Scientist: The target is the lactose phosphotransferase system repressor, or a portion of it: MIVERLRDADQVGVAELAEATGASEMTVRRDLDHLASRGVLRRVHGGAVPASPSGVEPPFAARATAAIAAKRAIAAAAAELIRDGETVVLDSGTTALELARLLRGRPITVMPLSLHAVRELADDPDVRLLLPGGEPRPGEQALVGPLTLASLRALRFDVAVLSPCAFGLDSGLTAFDLGDAEVKQAALDVAARAIVLADGAKWGRAALARICPADRADVVITDPGAPEDQRAALAERGVLVHVAVPWESR

The starting design is a 63-residue minibinder: SVAERLRRLVRHMEWLRDRGLMDPDQLEALARLRERAERGGEATEEDVREAIRVTAEASAPLQ

Computed backbone of the complex, before any changes:
């Protein structure tokens, strides 16, 4: 029944399912957790959504508005970890774009890997902007290819900030696009520390191309939607896991 | 290894210290855990759990 309801709707709620089945909300949560552990669905706050194929990338425009409060909270926490005078390579992605907006006015050096972030920072008198070469992917505007790699490999950074579309304890950081994965790998190689921005919806997902193991991150900044057991397991591997609480939930 | 995990967590604590996010009790824990990480063979799972807890507490104000 749960699988059939997900096929017919984009999302199901715990309360909705409890009403429909006559079961307690605790029973429904347990059943959803079991199905999620089998890869049939993915848990979200208050319910579940269908599991996505690893080869299907959600559009940038749709991601830009999804979970915006969580992404803003994550970006705010990341901005606190970047000190004035530091050098930053800033990944493509919608959460990284929120961070770019918060870095305006800071006396820092930034190489953005997205034209979206370049546009946010280009007119800022305080940020030292380093432009990579490369070919932007349509819609995503992520810079990829040998000129991007050459730009990264010419430099050393204090911090790499990555915003993967898919994050998992066992799968690590993964990307849908091979060129994107390669650029993220290169960014990690040229930075002293790695901060990963992964809202709760990113957890338990895997895409086609591997970037790195989950514990390659020095810091993972997430929101309360991330599964607690996975957060704890990652922390035991020596990763700083920070849960940023959206302002409307405080 | 336990020692490697502890050294990594100590680096995170030092990073939070450098950003002014640690109180005196947390700074004392850092000094102790740093010394244990440097001695290699003395690092324990209990040290790792302490480092995780202190790091989580110190990073809470980031929001």
């Amino acid at each position: 029944m749960i699988v059939e309801r997900l096929r017919d709707a984009d999302q199901v709620g715990v309360a909705e399912l409890a009403e429909a089945t006559g079961a307690s909300e605790m029973t429904v949560r347990r059943d959803l957790d079991h199905l999620a552990s089998r890869g049939v669905l993915r848990r979200v706050h208050g319910g579940a959504v269908p599991a996505s194929p690893s080869g299907v990338e959600p559009p940038f425009a749709a991601r830009a508005t999804a979970a915006i409060a969580a992404k803003r909270a994550i970006a705010a926490a990341a901005a606190e970890l970047i000190r004035d005078g530091e050098t930053v390579v800033l990944d493509s992605g919608t959460t990284a774009l929120e961070l770019a907006r918060l870095l305006r006015g800071r006396p820092i050096t930034v190489m953005p890997l997205s034209l979206h972030a370049v546009r946010e920072l280009a007119d800022d008198p305080d940020v030292r902007l380093l432009l990579p070469g490369g070919e932007p992917r349509p819609g995503e505007q992520a810079l990829v290819g040998p000129l991007t790699l050459a730009s990264l490999r010419a430099l050393r950074f204090d911090v790499a900030v990555l915003s993967p579309c898919a994050f998992g304890l066992d799968s690590g950081l993964t990307a849908f696009d091979l060129g994107d994965a390669e650029v993220k790998q290169a960014a990690l190689d040229v930075a002293a520390r790695a901060i990963v921005l992964a809202d709760g919806a990113k957890w338990g997902r895997a895409a086609l191309a591997r970037i790195c193991p989950a514990d390659r991150a020095d810091v993972v900044i997430t929101d309360p939607g991330a599964p607690e057991d996975q957060r704890a397991a990652l922390a035991e591997r020596g990763v700083l896991v920070h849960v940023a609480v959206p302002w409307e939930s405080r | 290894s336990v020692a490697e995990r502890l050294r990594r967590l100590v680096r995170h604590m030092e990073w939070l210290r450098d950003r002014g996010l640690m109180d005196p009790d947390q700074l004392e824990a850092l000094a102790r855990l740093r010394e244990r990480a440097e001695r290699g063979g003395e690092a324990t799972e209990e040290d790792v759990r302490e480092a995780i807890r202190v790091t989580a507490e110190a990073s809470a104000p980031l929001q």

How does it sit?

Colleague: All structures and binding effects here are computed, not measured, with a model scoring each interface. On the binder's first helix, R5, R8, H12 and R19 hydrogen-bond to the target backbone, while W15 and L16 cover a patch including target L81 and L240. On the third helix, I52, T55 and S59 run from target A235 to H242, and L62 in the tail rests near target L81.

Scientist: What does L9Q do in the binder's first helix?

Colleague: It is predicted to be tolerated, and the parent, our best design so far, stays. Glutamine lies against target G238 as leucine does. The pose shifts, with binder H12 gaining a hydrogen bond to target D218 and binder R5 losing its bond to E236.

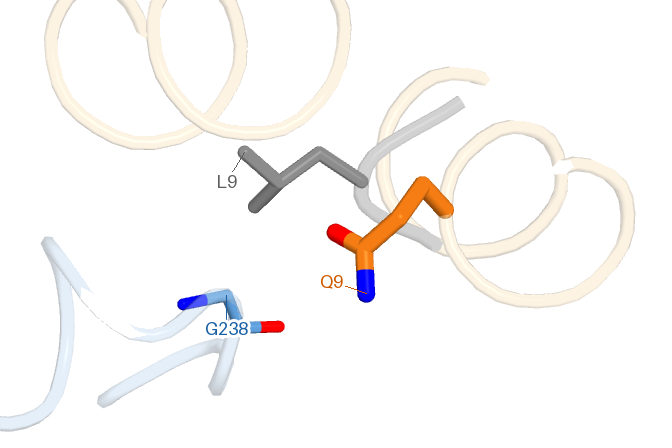
L9Q beside target G238, with the old side chain gray, the new one orange and the target's residues blue. These views use one predicted model apiece and draw its polar contacts as dashes; a bond that most other predictions lack is treated as absent in the text.

Scientist: And A60S, in the third helix?

Colleague: Predicted affinity decreases. Alanine only grazes target H242, and the variant has no reliable pose, so contacts don't explain the loss.

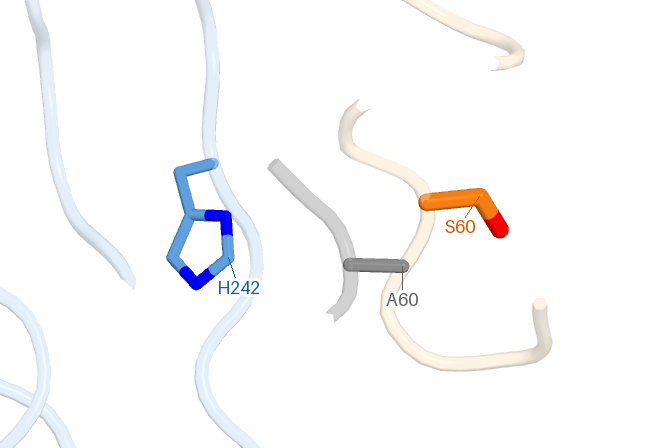
A60S near target H242.

Scientist: What about R5Y?

Colleague: It is far inferior by the score. Arginine donates a hydrogen bond to the backbone of target E236. The tyrosine variant cannot be placed with confidence, perhaps because this acidic spot suits a flexible, positive side chain.

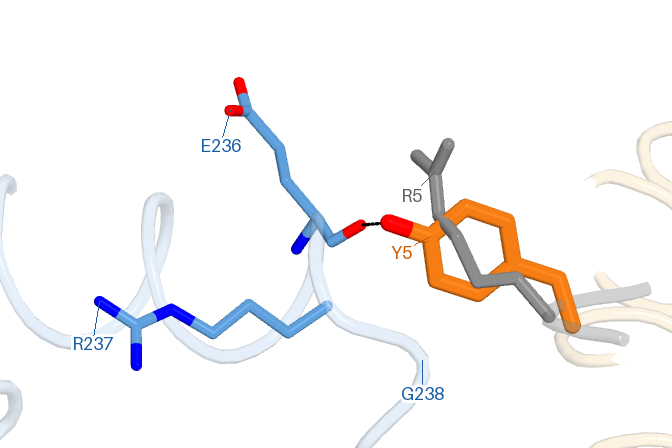
R5Y with target E236, R237 and G238.

Scientist: How does I52R fare?

Colleague: It is predicted to be very damaging. Isoleucine nestles against target A235 and E236, and arginine leaves the binding mode uncertain. Compact nonpolar packing seems to matter more here than an opposite charge near E236.

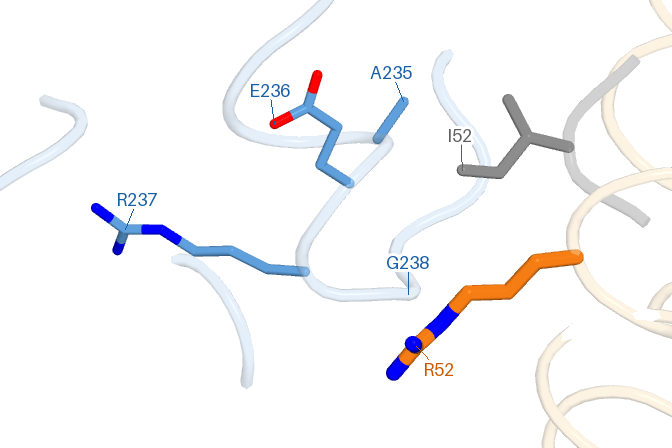
I52R with target A235 through G238.

Scientist: And W15P?

Colleague: Predicted affinity decreases sharply. Tryptophan spans target L81, R193, I195 and V219, and no dependable pose emerges with proline, which probably both sacrifices that coverage and disturbs the helix.

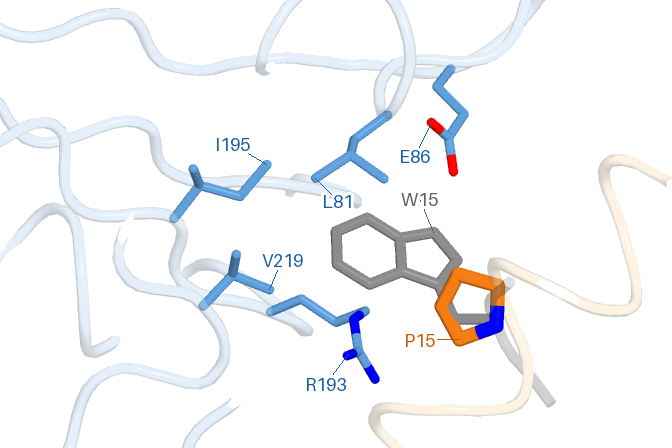
W15P laid onto the parent's pose, with target L81, R193, I195 and V219.

Scientist: What happens with Q63I, at the binder's end?

Colleague: The variant is level with the parent and isn't kept. Glutamine skims target V245 and R250. Isoleucine brushes more residues, including W247, but grips none.

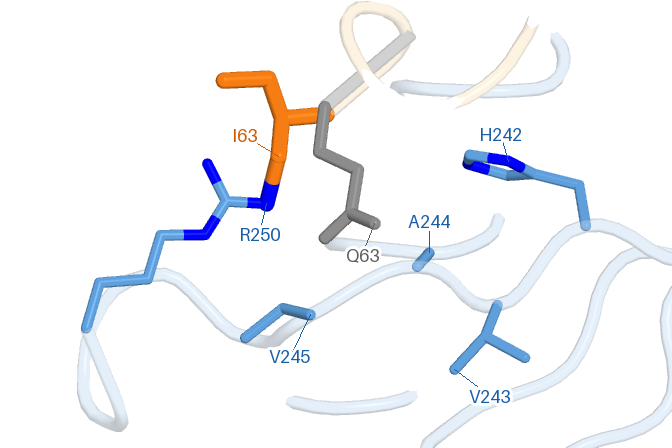
Q63I near target V245 and R250.

Scientist: What about R19L, T55V and S59G together?

Colleague: They are predicted to be tolerated, so the parent stands. L19 touches target L81 and R83, giving up the salt bridge to E86 and the hydrogen bond to L81, but also removing a positive charge beside R83. Those effects may offset each other. V55 still meets target L240, and G59 keeps the backbone bond to H242 while losing the side-chain one.

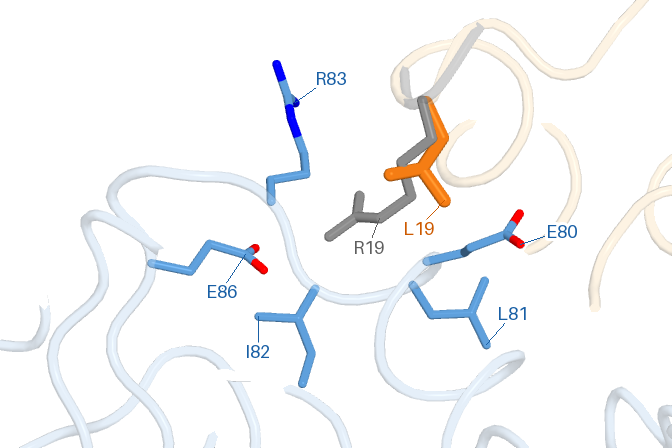
R19L with target L81, R83 and E86.

Scientist: And R8K?

Colleague: This variant is superior by the score and becomes the parent. Lysine retains the bond to target D215's backbone and the contact with G238, but lacks arginine's bond to A217 and salt bridge with D218. Elsewhere, binder R19 settles against target R83, and Q63 against A76. The local contacts alone don't explain the gain.

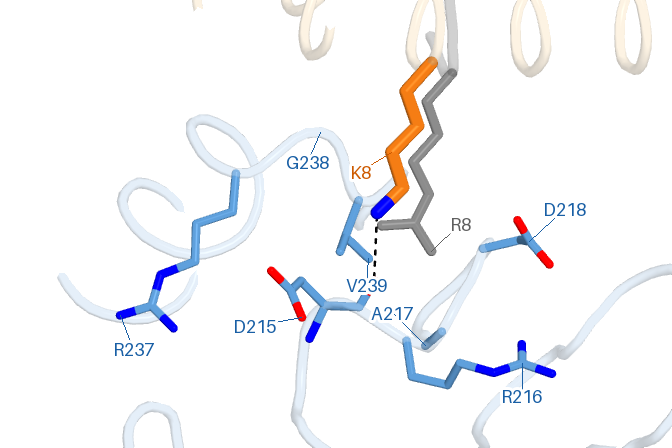
R8K with target D215, A217, D218 and G238.

Scientist: What does S59V do?

Colleague: Predicted affinity increases greatly, and the substitution is carried forward. In this parent, serine bonds to target H242 only through its own backbone. Valine presses against L240 and H242, suggesting that nonpolar bulk serves this surface better than a hydroxyl. Binder Q63 also gains a backbone bond with target V245, although W15 loses touch with I195 and V219.

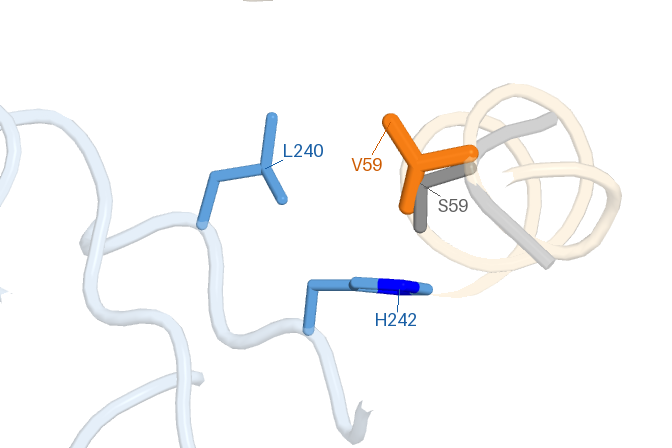
S59V with target L240 and H242.

Scientist: What if K8R restores the arginine now?

Colleague: Predicted affinity is essentially unchanged, so lysine stays. Arginine recovers the bond to target A217 and the salt bridge with D218 without benefit. Lysine's earlier advantage apparently depends on the surrounding design.

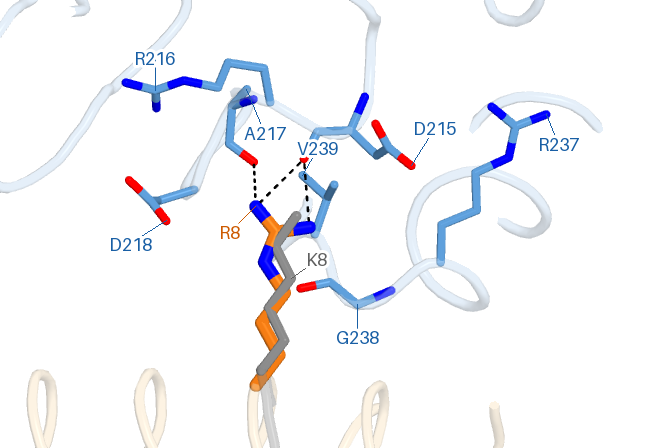
K8R with target D215, A217, D218 and G238.

Scientist: How about R7E, L9T and H12N together?

Colleague: The combination is predicted to be advantageous and becomes the parent. Position 7 has no stable target contact either way, and T9 largely withdraws from target G238. N12 preserves histidine's hydrogen bonds to R193 and the backbones of D218 and G238, with less packing. Binder K8 now reaches target A217, D218 and V239. Smaller side chains may let the helix seat better, but no single substitution can take the credit.

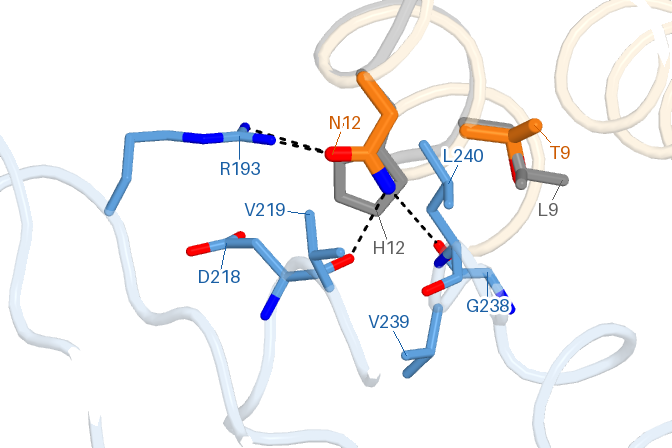
H12N and L9T with target R193, D218 and G238.

Scientist: And T9Y?

Colleague: It is inferior by the score. Tyrosine adds packing against target G238 and V239 and a bond to V239's backbone. However, binder K8 loses its D218 salt bridge and V239 contact, and N12 its bond to G238. The ring seems to gain contacts at its neighbours' expense.

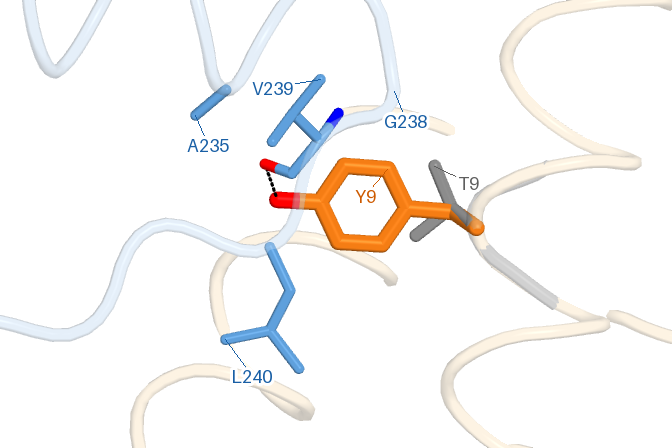
T9Y with target G238 and V239.

Scientist: What comes of V48N, I52N and L62Y?

Colleague: Predicted affinity decreases steeply. N48 loses a faint contact with target E236, and N52 trades packing for a bond to A235's backbone. Y62 only skims E80 and H242, where leucine rests against E80 and L81. Binder R5 also lets go of E236. Lost packing is a plausible cause, though the substitutions can't be separated.

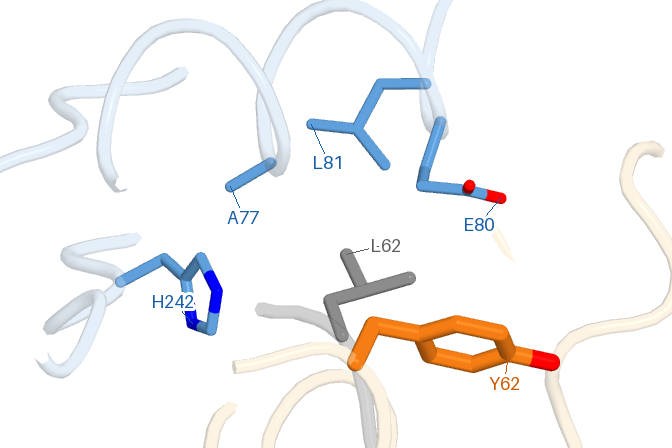
L62Y with target A77, E80, L81 and H242.

Scientist: And N12R?

Colleague: It is predicted to be strongly damaging. Arginine abandons target R193, forms a salt bridge with D218 and bonds to the backbones of D215 and A217, while binder K8 loses its bonds to those same backbones. The two positive side chains appear to compete for one site.

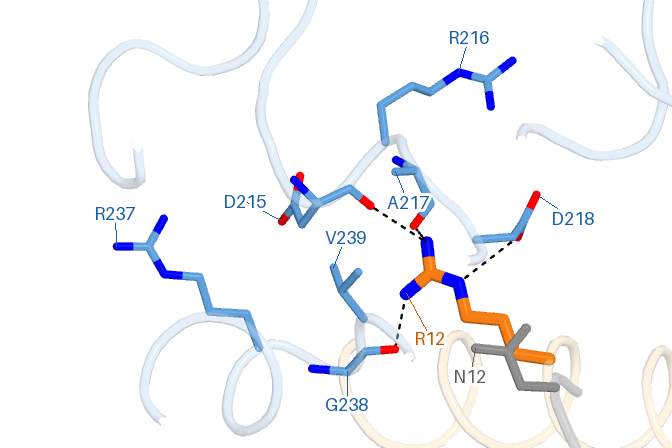
N12R with target D215, A217, D218 and G238.

Scientist: What about R19N?

Colleague: That variant is far inferior by the score. Asparagine still touches target R83 but loses the E86 salt bridge and the bond to L81's backbone. Leucine also lacks those, yet is tolerated in the earlier combination, so its nonpolar packing or its companion substitutions may compensate.

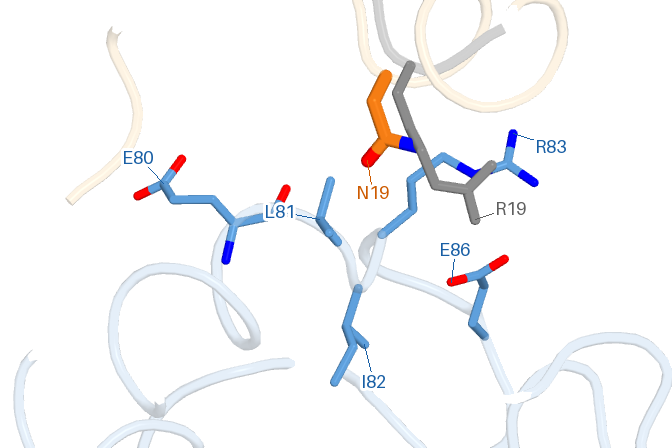
R19N with target L81, R83 and E86.

Scientist: How do R11M, R49L and I52H fare together?

Colleague: Predicted affinity decreases greatly. M11 grazes target R193 as arginine does, L49 loses a marginal contact with E236, and H52 meets A235 but no longer E236. Binder R5 loses its salt bridge to E236 too. Loosening around that glutamate may be responsible, though no substitution is isolated.

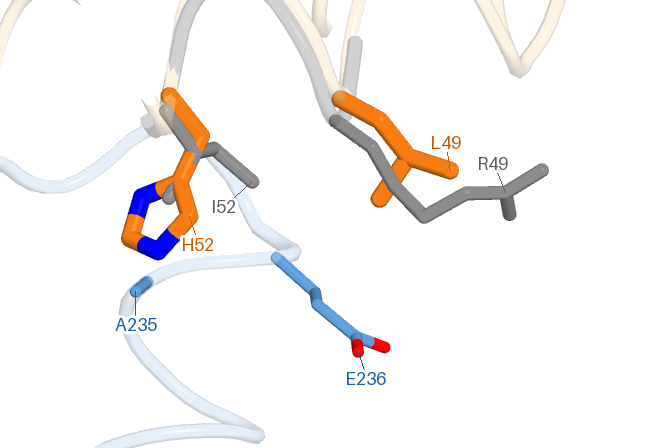
I52H and R49L with target A235 and E236.

Scientist: And L16K?

Colleague: It is predicted to be severely damaging. Lysine still lies against target L240, but the pose moves, and binder R5 and K8 lose their salt bridges. A charge is probably costly on this hydrophobic patch.

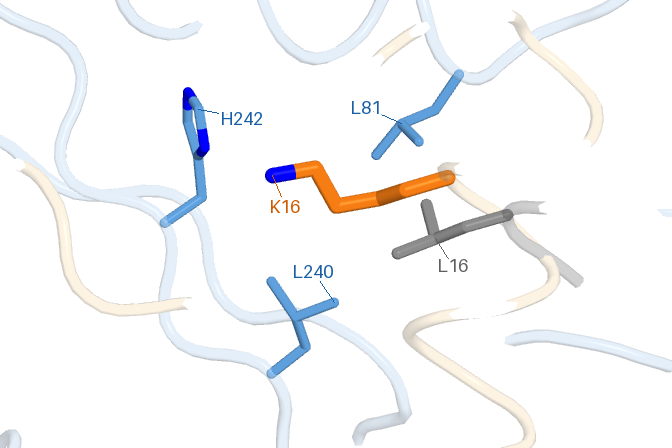
L16K with target L81, L240 and H242.

Scientist: Which design is best overall?

Colleague: The one carrying R7E, R8K, L9T, H12N and S59V, which is far superior to the start by the score and has a confidently predicted interface: SVAERLEKTVRNMEWLRDRGLMDPDQLEALARLRERAERGGEATEEDVREAIRVTAEAVAPLQ

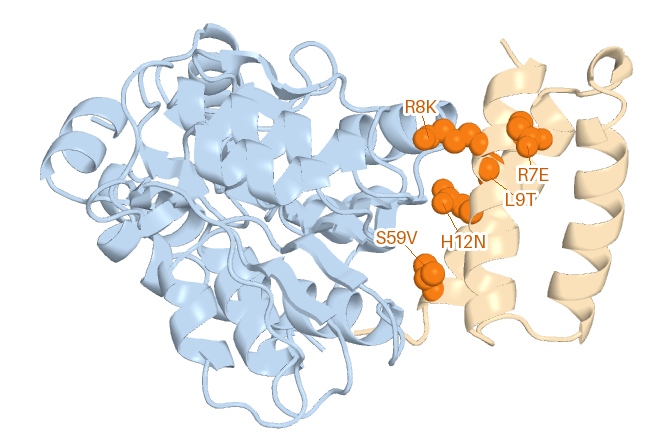
The final complex, with the target pale blue, the binder pale orange and side chains that differ from the start as orange spheres.

Scientist: So what does this target want from a binder?

Colleague: The predictions favor a nonpolar centre, with binder W15 on target L81 and R193, and L16, T55 and V59 around L240. Valine at 59 gives the clearest single gain. On either side, they favor nonpolar I52 against target A235 and E236 and, less certainly, L62 against E80 and L81.

Around that centre, they favor polar side chains that reach the target's backbone and acidic groups: R5 at E236, lysine or arginine at 8 near D218, a modest-sized hydrogen bonder at 12 between R193 and G238, and R19 at E86. They argue against proline at 15, positive charge at 16 or 52, arginine at 12, tyrosine at 5 or 9, asparagine at 19 and serine at 60. A new contact is worth weighing against those its neighbours give up.